Changes to a minibinder against tRNA-specific adenosine deaminase

The target is tRNA-specific adenosine deaminase from Ignavibacteriota.

Target sequence: MNFHQQMMAIALEEAAIAVSKGEVPIGAVITIGDEIIARAHNLTETNKSPLAHAELLAIEKAASVLNEIRLAGCTLYVTLEPCLMCTGGIVLARIEQVFFGCRDPKAGACRTLYEAADDNRLNHQSIVREGIMEEECSAILQNFFQDLRKKKKSK

Starting binder sequence: DEEELNEVEAEGQKLYRSLNDAFEKAGTRDERVRRFRREVSKLKVKMVRVIKAARENGGDAEAIVREIMREMRKVMRAFRKWKRSQ

This is the structural model for those sequences.
């Protein structure tokens, strides 16, 4: 596996932790250079917060670690395409690169519904790359929602 | 002595931010510019770790942080020399 695949594999480990907590399995990793400085997963149910997405939690951790509001030279790896909220956070944090695994047909704001991370009208544009470990990132979500549907039908 | 640590941290942050401003003006899609940024990123991580350890364990980090800042200034000089040759 190349470095980007290794980082997405770690984001998938975070997504697996989210499954164990009953959370939607989305994981994120932030690097500066080749150093991991933050990792997080979805905690919206746990925190009772619509803002507790993997991306925003990872951004907050990275900013705290570096003691910076701008995450210059940082790369974000996230298993699912960022929504509009998280894409706004990515741009405000001035993240250099965003890698995502699979597209979000309902909410994806980097490539699917919008192209918000690299819109030239913004003060900052992030480099967007997609499809890193796409099948694995899609499968963990599919399995989670299939299991959730089974639980609802058996009730 | 906590005030001295806060002051040297602020100086290091200012230098780090000026380096990144210069890299962004030069264009971070350029591979050589990204190499300079990677060098500075390693120094930033080292500085963060040294300051954190000093706060948690009560040690003095000022001399180490100033050494890291000297290394950052070397990167700035190398970057400016490279940029002039472009």
């Amino acid at each position: 596996m190349n470095f980007h695949q290794q980082m997405m594999a770690i984001a998938l480990e975070e997504a697996a932790i989210a499954v164990s907590k009953g959370e939607v399995p989305i994981g994120a990793v932030i690097t500066i250079g080749d150093e991991i400085i933050a990792r997080a997963h979805n905690l919206t149910e746990t925190n009772k917060s619509p803002l507790a997405h993997a991306e925003l939690l990872a951004i907050e951790k990275a900013a705290s670690v570096l003691n910076e509001i701008r995450l210059a030279g940082c790369t974000l790896y996230v298993t699912l395409e960022p929504c509009l909220m998280c894409t706004g956070g990515i741009v405000l944090a001035r993240i250099e690169q965003v890698f995502f695994g699979c597209r979000d047909p309902k909410a994806g704001a980097c490539r699917t519904l919008y192209e918000a991370a690299d819109d030239n009208r913004l003060n900052h544009q992030s480099i967007v790359r997609e499809g890193i470990m796409e099948e694995e990132c899609s499968a963990i979500l599919q399995n989670f929602f299939q299991d959730l549907r089974k639980k609802k039908k058996s009730k | 002595d906590e005030e001295e640590l806060n002051e040297v941290e602020a100086e290091g942050q200012k230098l780090y931010r000026s380096l990144n401003d210069a890299f962004e003006k030069a264009g971070t899609r350029d591979e050589r510019v990204r190499r300079f940024r990677r060098e500075v990123s390693k120094l930033k991580v080292k500085m963060v770790r040294v300051i954190k350890a000093a706060r948690e364990n009560g040690g003095d980090a000022e001399a180490i942080v100033r050494e890291i800042m000297r290394e950052m200034r070397k990167v700035m000089r190398a970057f400016r020399k490279w940029k002039r040759s472009q």

All structures and shifts in binding described here are computed, not measured.

1. Is it worth making A22I and V75T in the binder? Prediction: probably, yes; a gain in binding is expected. Position 22 in helix 1 and position 75 in helix 3 make no lasting contact with the target before or after, so the contacts do not explain the gain. Both changes are carried forward, and this design becomes the reference, the one that later steps start from and are compared with.

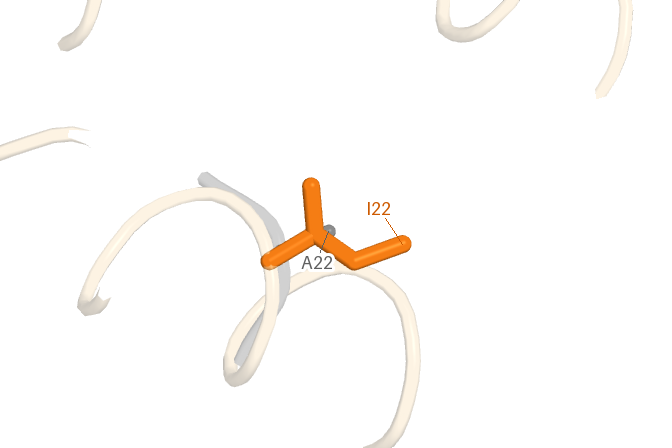
A22I, with the old side chain gray and the new one orange; target residues, blue in close-ups, are too distant to be drawn here. Dashes in these pictures mark polar contacts in a single prediction; only those that persist from model to model count as bonds in the text.

2. What do R37Y and K44R, both in helix 2, do to the interaction with the target? Prediction: they loosen it greatly. Y37 still lies against target A72 but lacks the arginine's contact with target G73 and its salt bridge to target E96. R44 keeps the hydrogen bond to the backbone of target L66 yet, despite its charge, loses the salt bridge to target E68. The lost charge pairs probably outweigh the new ones from binder E24 to target R70 and R94.

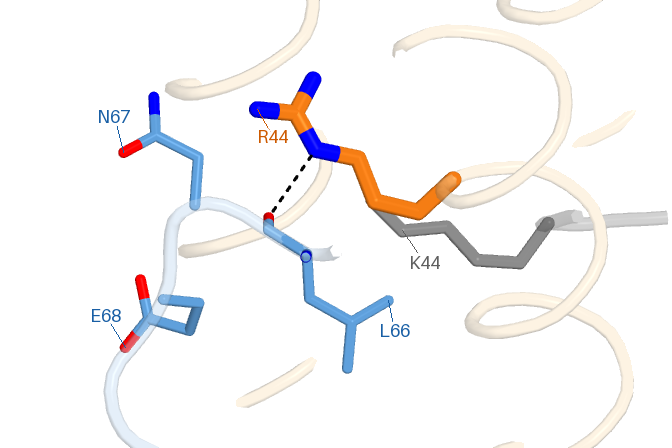
K44R with target L66, N67 and E68.

3. Are R17H, R37N and R49I tolerated without loss of affinity? Prediction: no, modelled affinity falls sharply. In helix 1, H17 hydrogen-bonds to target E68, whereas R17 forms a salt bridge with it and also bonds to the backbone of target N67. In helix 2, N37 and I49 give up salt bridges to target E96 and E35, respectively. Removing positive partners for these acidic residues is the likely cost, though the changes cannot be judged separately.

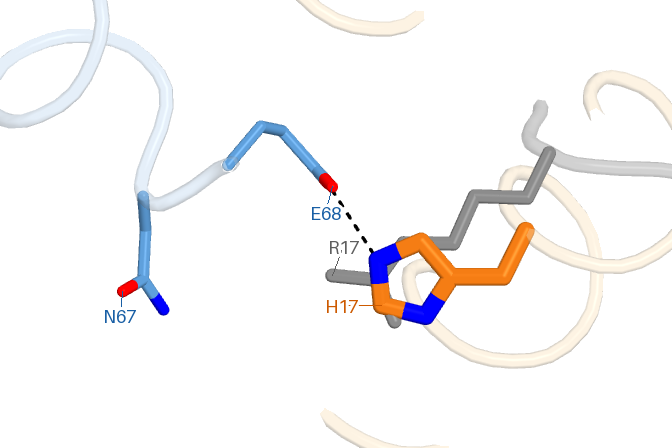
R17H with target N67 and E68.

4. Do R34V, R37K and S41E disrupt the binder's association with the target? Prediction: yes, severely. In the reference, these helix 2 residues meet the target's strands and a nearby loop: R34 rests on target E96 and I127, R37 pairs with target E96, and S41 sits against target I32. The variant cannot be placed reliably, so its contacts are unknown. A charged glutamate beside a hydrophobic isoleucine is one plausible problem.

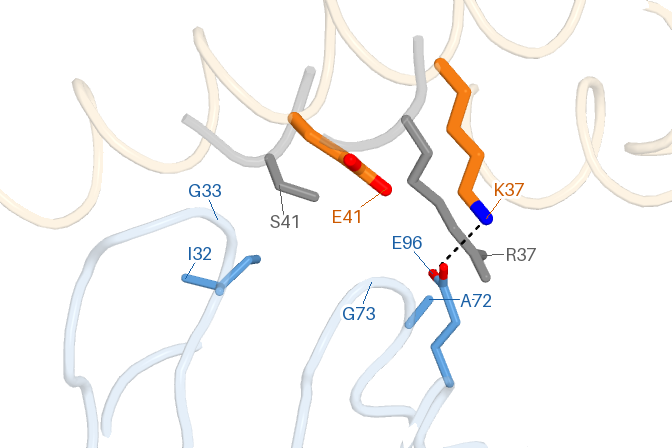
S41E and R37K with target I32, G33, A72, G73 and E96.

5. Does the variant with R34K, R37A and K44L gain or lose affinity? Prediction: it is expected to lose a great deal, and no dependable bound structure emerges. Alanine and leucine cannot form the salt bridges that binder R37 and K44 make to target E96 and E68, which may leave helix 2 poorly anchored.

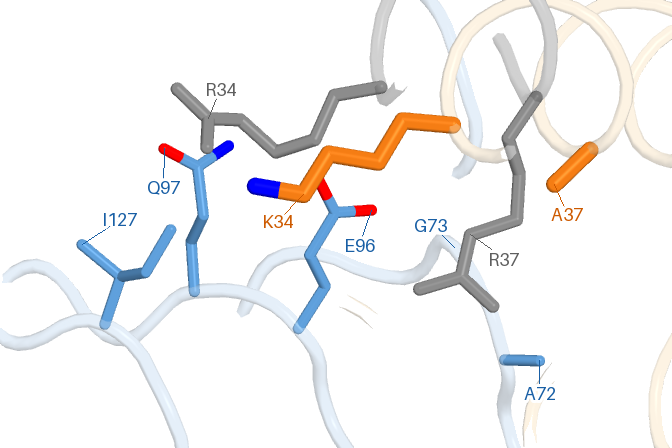
R34K and R37A with target A72, G73, E96 and I127.

6. Would R37H, S41Y and R49N be worthwhile? Prediction: probably not; binding is predicted to fall steeply. The changes remove arginines that pair with target E96 and E35, and put a large ring where a small serine meets target I32. Lost charge and crowding could both contribute, but the binder's placement is too uncertain to tell.

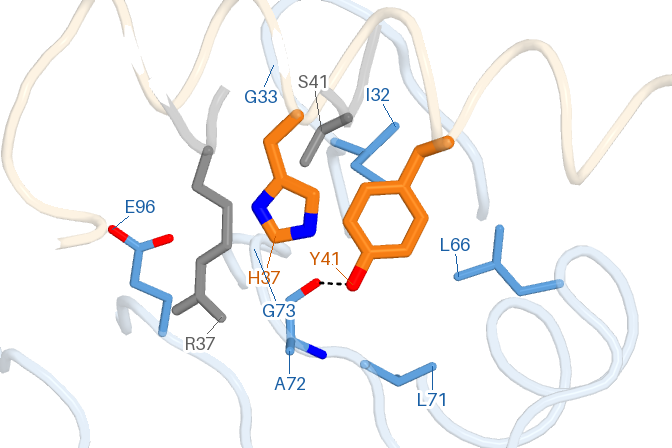
S41Y and R37H with target I32, L66, A72, G73 and E96.

7. How do R34W, S41F and R49L affect the interaction? Prediction: it becomes far looser, with no trustworthy arrangement of the two chains. Retaining binder R37 is therefore not enough. Hydrophobic side chains replace the arginines facing target E96 and E35, probably a poor match for acidic partners, and phenylalanine may be too bulky beside target I32.

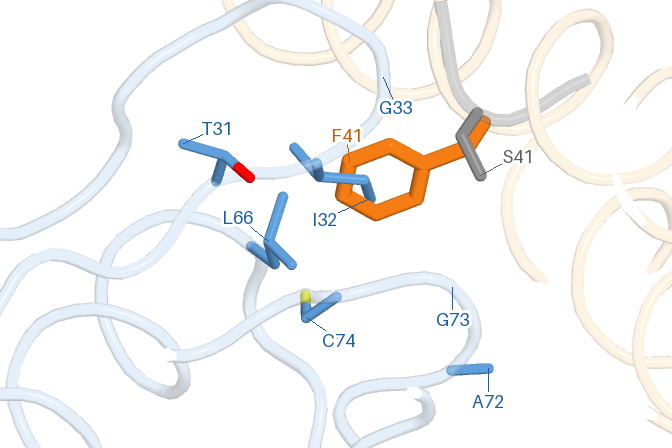
S41F, laid onto the reference pose, with target I32, L66, A72 and G73.

8. Can the binder take N20R and R38I without losing affinity? Prediction: yes, computed affinity is about unchanged. R20 in helix 1 keeps the contact with target A72 and adds a salt bridge to target E68, but lies against the like-charged target R70. I38 in helix 2 keeps the contact with target G33 and adds target I32. Meanwhile binder R34 loses touch with target I127, and binder R37 with target A72. Gains and losses may cancel, and neither change is kept.

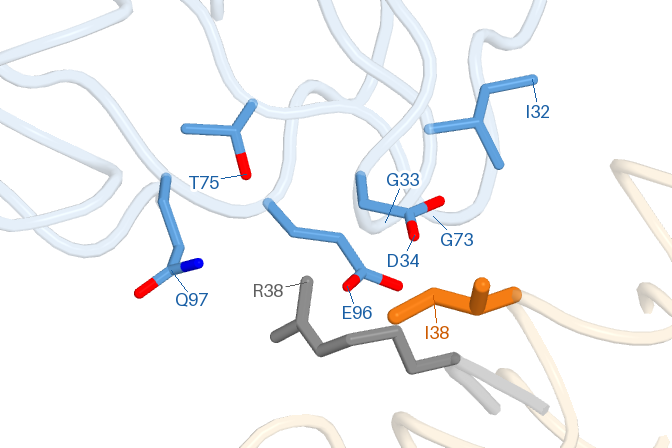
R38I with target I32, G33, D34 and G73.

9. Is association disrupted by R34Y and V48P? Prediction: yes, badly, and the complex cannot be modelled with confidence. In the reference, binder R34 contacts target E96 and I127, while binder V48 contacts target L66. Proline lacks the backbone NH that helices use for hydrogen bonding, so it may distort helix 2, although the tyrosine could also be responsible.

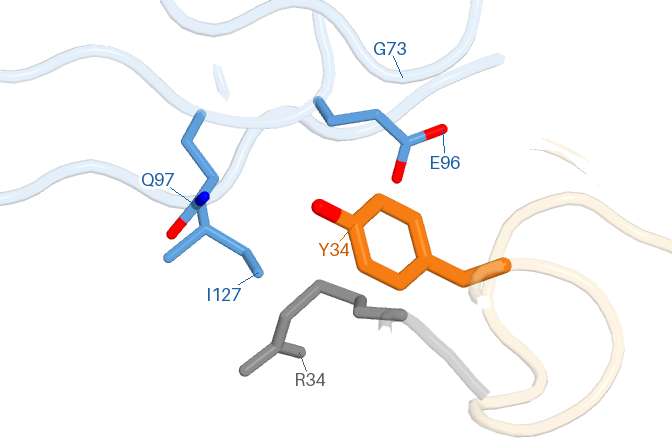
R34Y with target G73, E96, Q97 and I127.

10. Is affinity gained or lost with R17Y, R34K and V45W? Prediction: a large loss is expected. V45 in helix 2 only grazes the target, whereas W45 spreads over target I32, E35, I37, V65 and L66 and hydrogen-bonds to that glutamate. However, the binder shifts, K34 makes only faint contact, Y17 has a hydrogen bond in place of the salt bridge to target E68, and the unchanged R37 loses its bridge to target E96. The extra hydrophobic contact apparently cannot repay these losses.

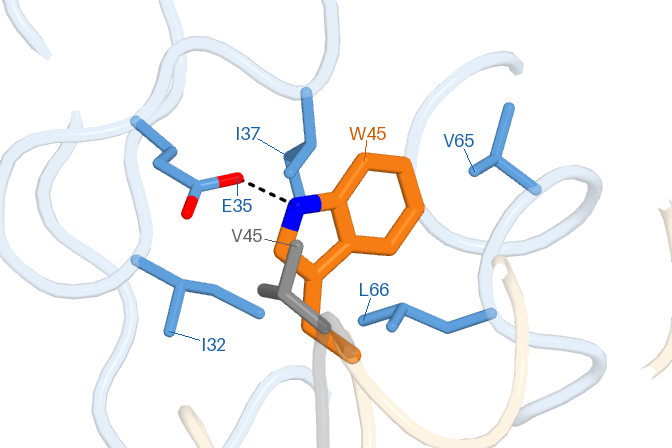
V45W with target I32, E35, I37, V65 and L66.

11. Are Q13R, N20F and V45K worth making? Prediction: probably not; much weaker binding is predicted, with no reliable docking position. In the reference, binder Q13 brushes target N67 and E68, binder N20 rests on target A72, and binder V45 skims target I32 and E35. These modest contacts do not explain so large a fall.

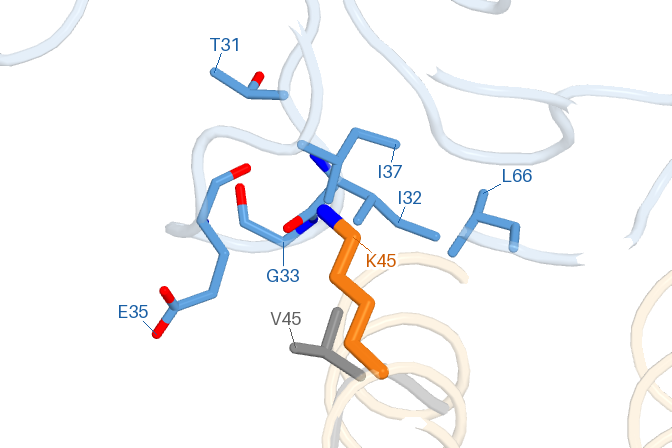
V45K, laid onto the reference pose, with target I32, E35, I37 and L66.

12. What happens to the interaction with R34H, R37A and S41G? Prediction: it loosens. H34 keeps the contact with target E96 but not target I127, A37 has no salt bridge, and G41 hardly reaches target I32. The decline is milder than in the other steps that alter position 41, possibly because glycine cannot crowd the target, though the accompanying changes differ too.

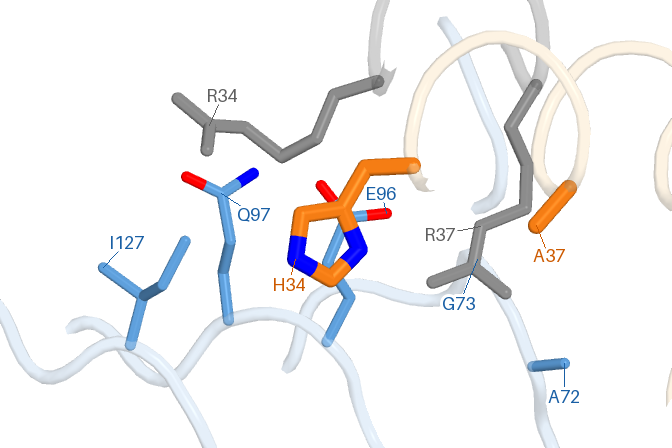
R34H and R37A with target A72, G73, E96 and I127.

13. Are R17Q and K42E tolerated with affinity intact? Prediction: no, modelled affinity drops heavily. Q17 hydrogen-bonds to target E68 but loses both that salt bridge and the bond to the backbone of target N67. K42 in helix 2 pairs with target D34, whereas E42 makes no stable contact. Both changes make the binder less positive opposite acidic residues, the likely reason for the drop.

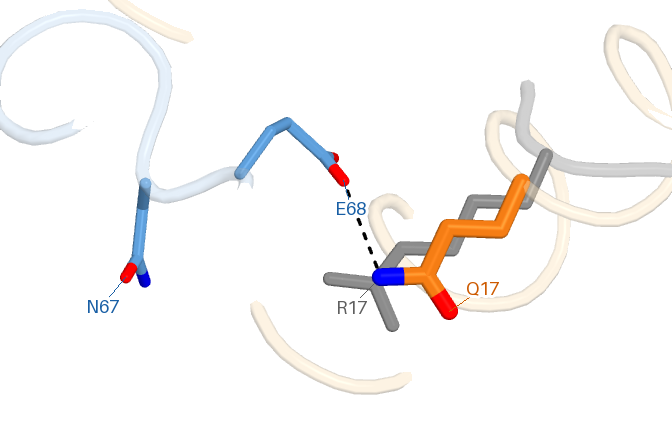
R17Q with target N67 and E68.

14. Do T28I and K44L disrupt association? Prediction: yes, strongly. Position 28, in the loop between helices 1 and 2, makes only glancing contact with either side chain. L44 still leans on target L66 but can neither hydrogen-bond to its backbone nor pair with target E68. As in step 2, a large loss accompanies the missing salt bridge, suggesting that lysine suits this site.

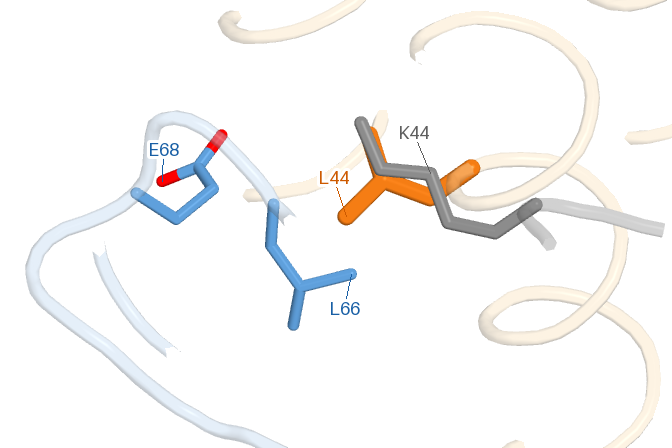
K44L with target L66 and E68.

15. Does the variant with K14R, T28N and R38T gain or lose affinity? Prediction: it is expected to gain. Where T28 only brushes target I127, N28 rests against target E96 and hydrogen-bonds to the backbones of target E96 and Q125, a role well suited to an amide. T38 contacts target I32 instead of target G33, and position 14 in helix 1 still makes no lasting contact. Elsewhere, binder E24 pairs with target R70, binder K42 meets target I32, and binder N20 leaves target A72. The new hydrogen bonds are a plausible cause, but no variant isolates them. All three changes are kept.

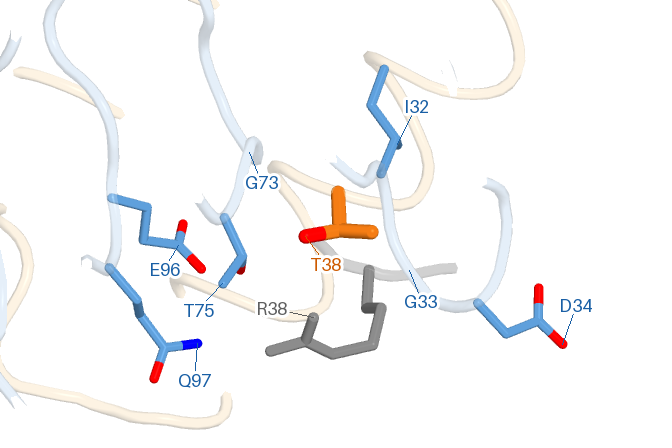
R38T with target I32, G33, D34 and G73.

The best design overall comes from step 15 and carries K14R, A22I, T28N, R38T and V75T. It is predicted to bind far better than the start, with a confidently modelled interface.

Final binder sequence: DEEELNEVEAEGQRLYRSLNDIFEKAGNRDERVRRFRTEVSKLKVKMVRVIKAARENGGDAEAIVREIMREMRKTMRAFRKWKRSQ

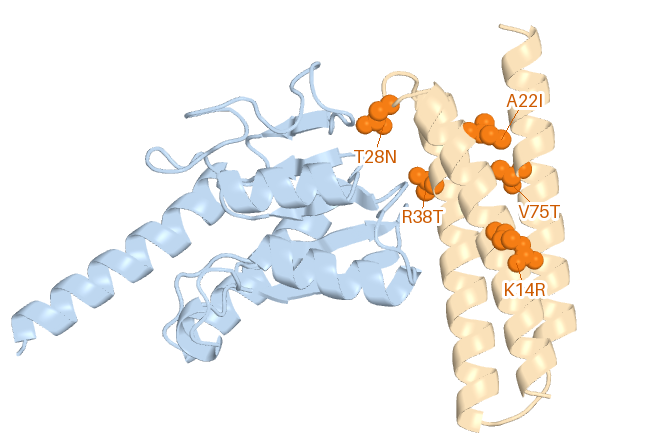
The final complex, with the target pale blue, the binder pale orange and the side chains that differ from the start as orange spheres.

Against this target, the predictions favor positive side chains facing its acidic residues: binder R17 and K44 at target E68, binder R37 and R34 at target E96, and binder R49 at target E35. Geometry appears to matter as well as charge, since arginine at 44 does not reproduce the lysine's salt bridge. The favored design also has binder E24 opposite target R70, and an asparagine at 28 bonding to target backbone. Around target I32, V65 and L66 it uses compact side chains (T38, S41 and V45), with K42 alongside.

The predictions disfavor neutralizing or reversing those positive charges, even where hydrophobic contact is gained. They also count against large residues at binder position 41, tryptophan or lysine at 45, and proline at 48. Because every step combines changes, each of these single-position preferences remains an inference.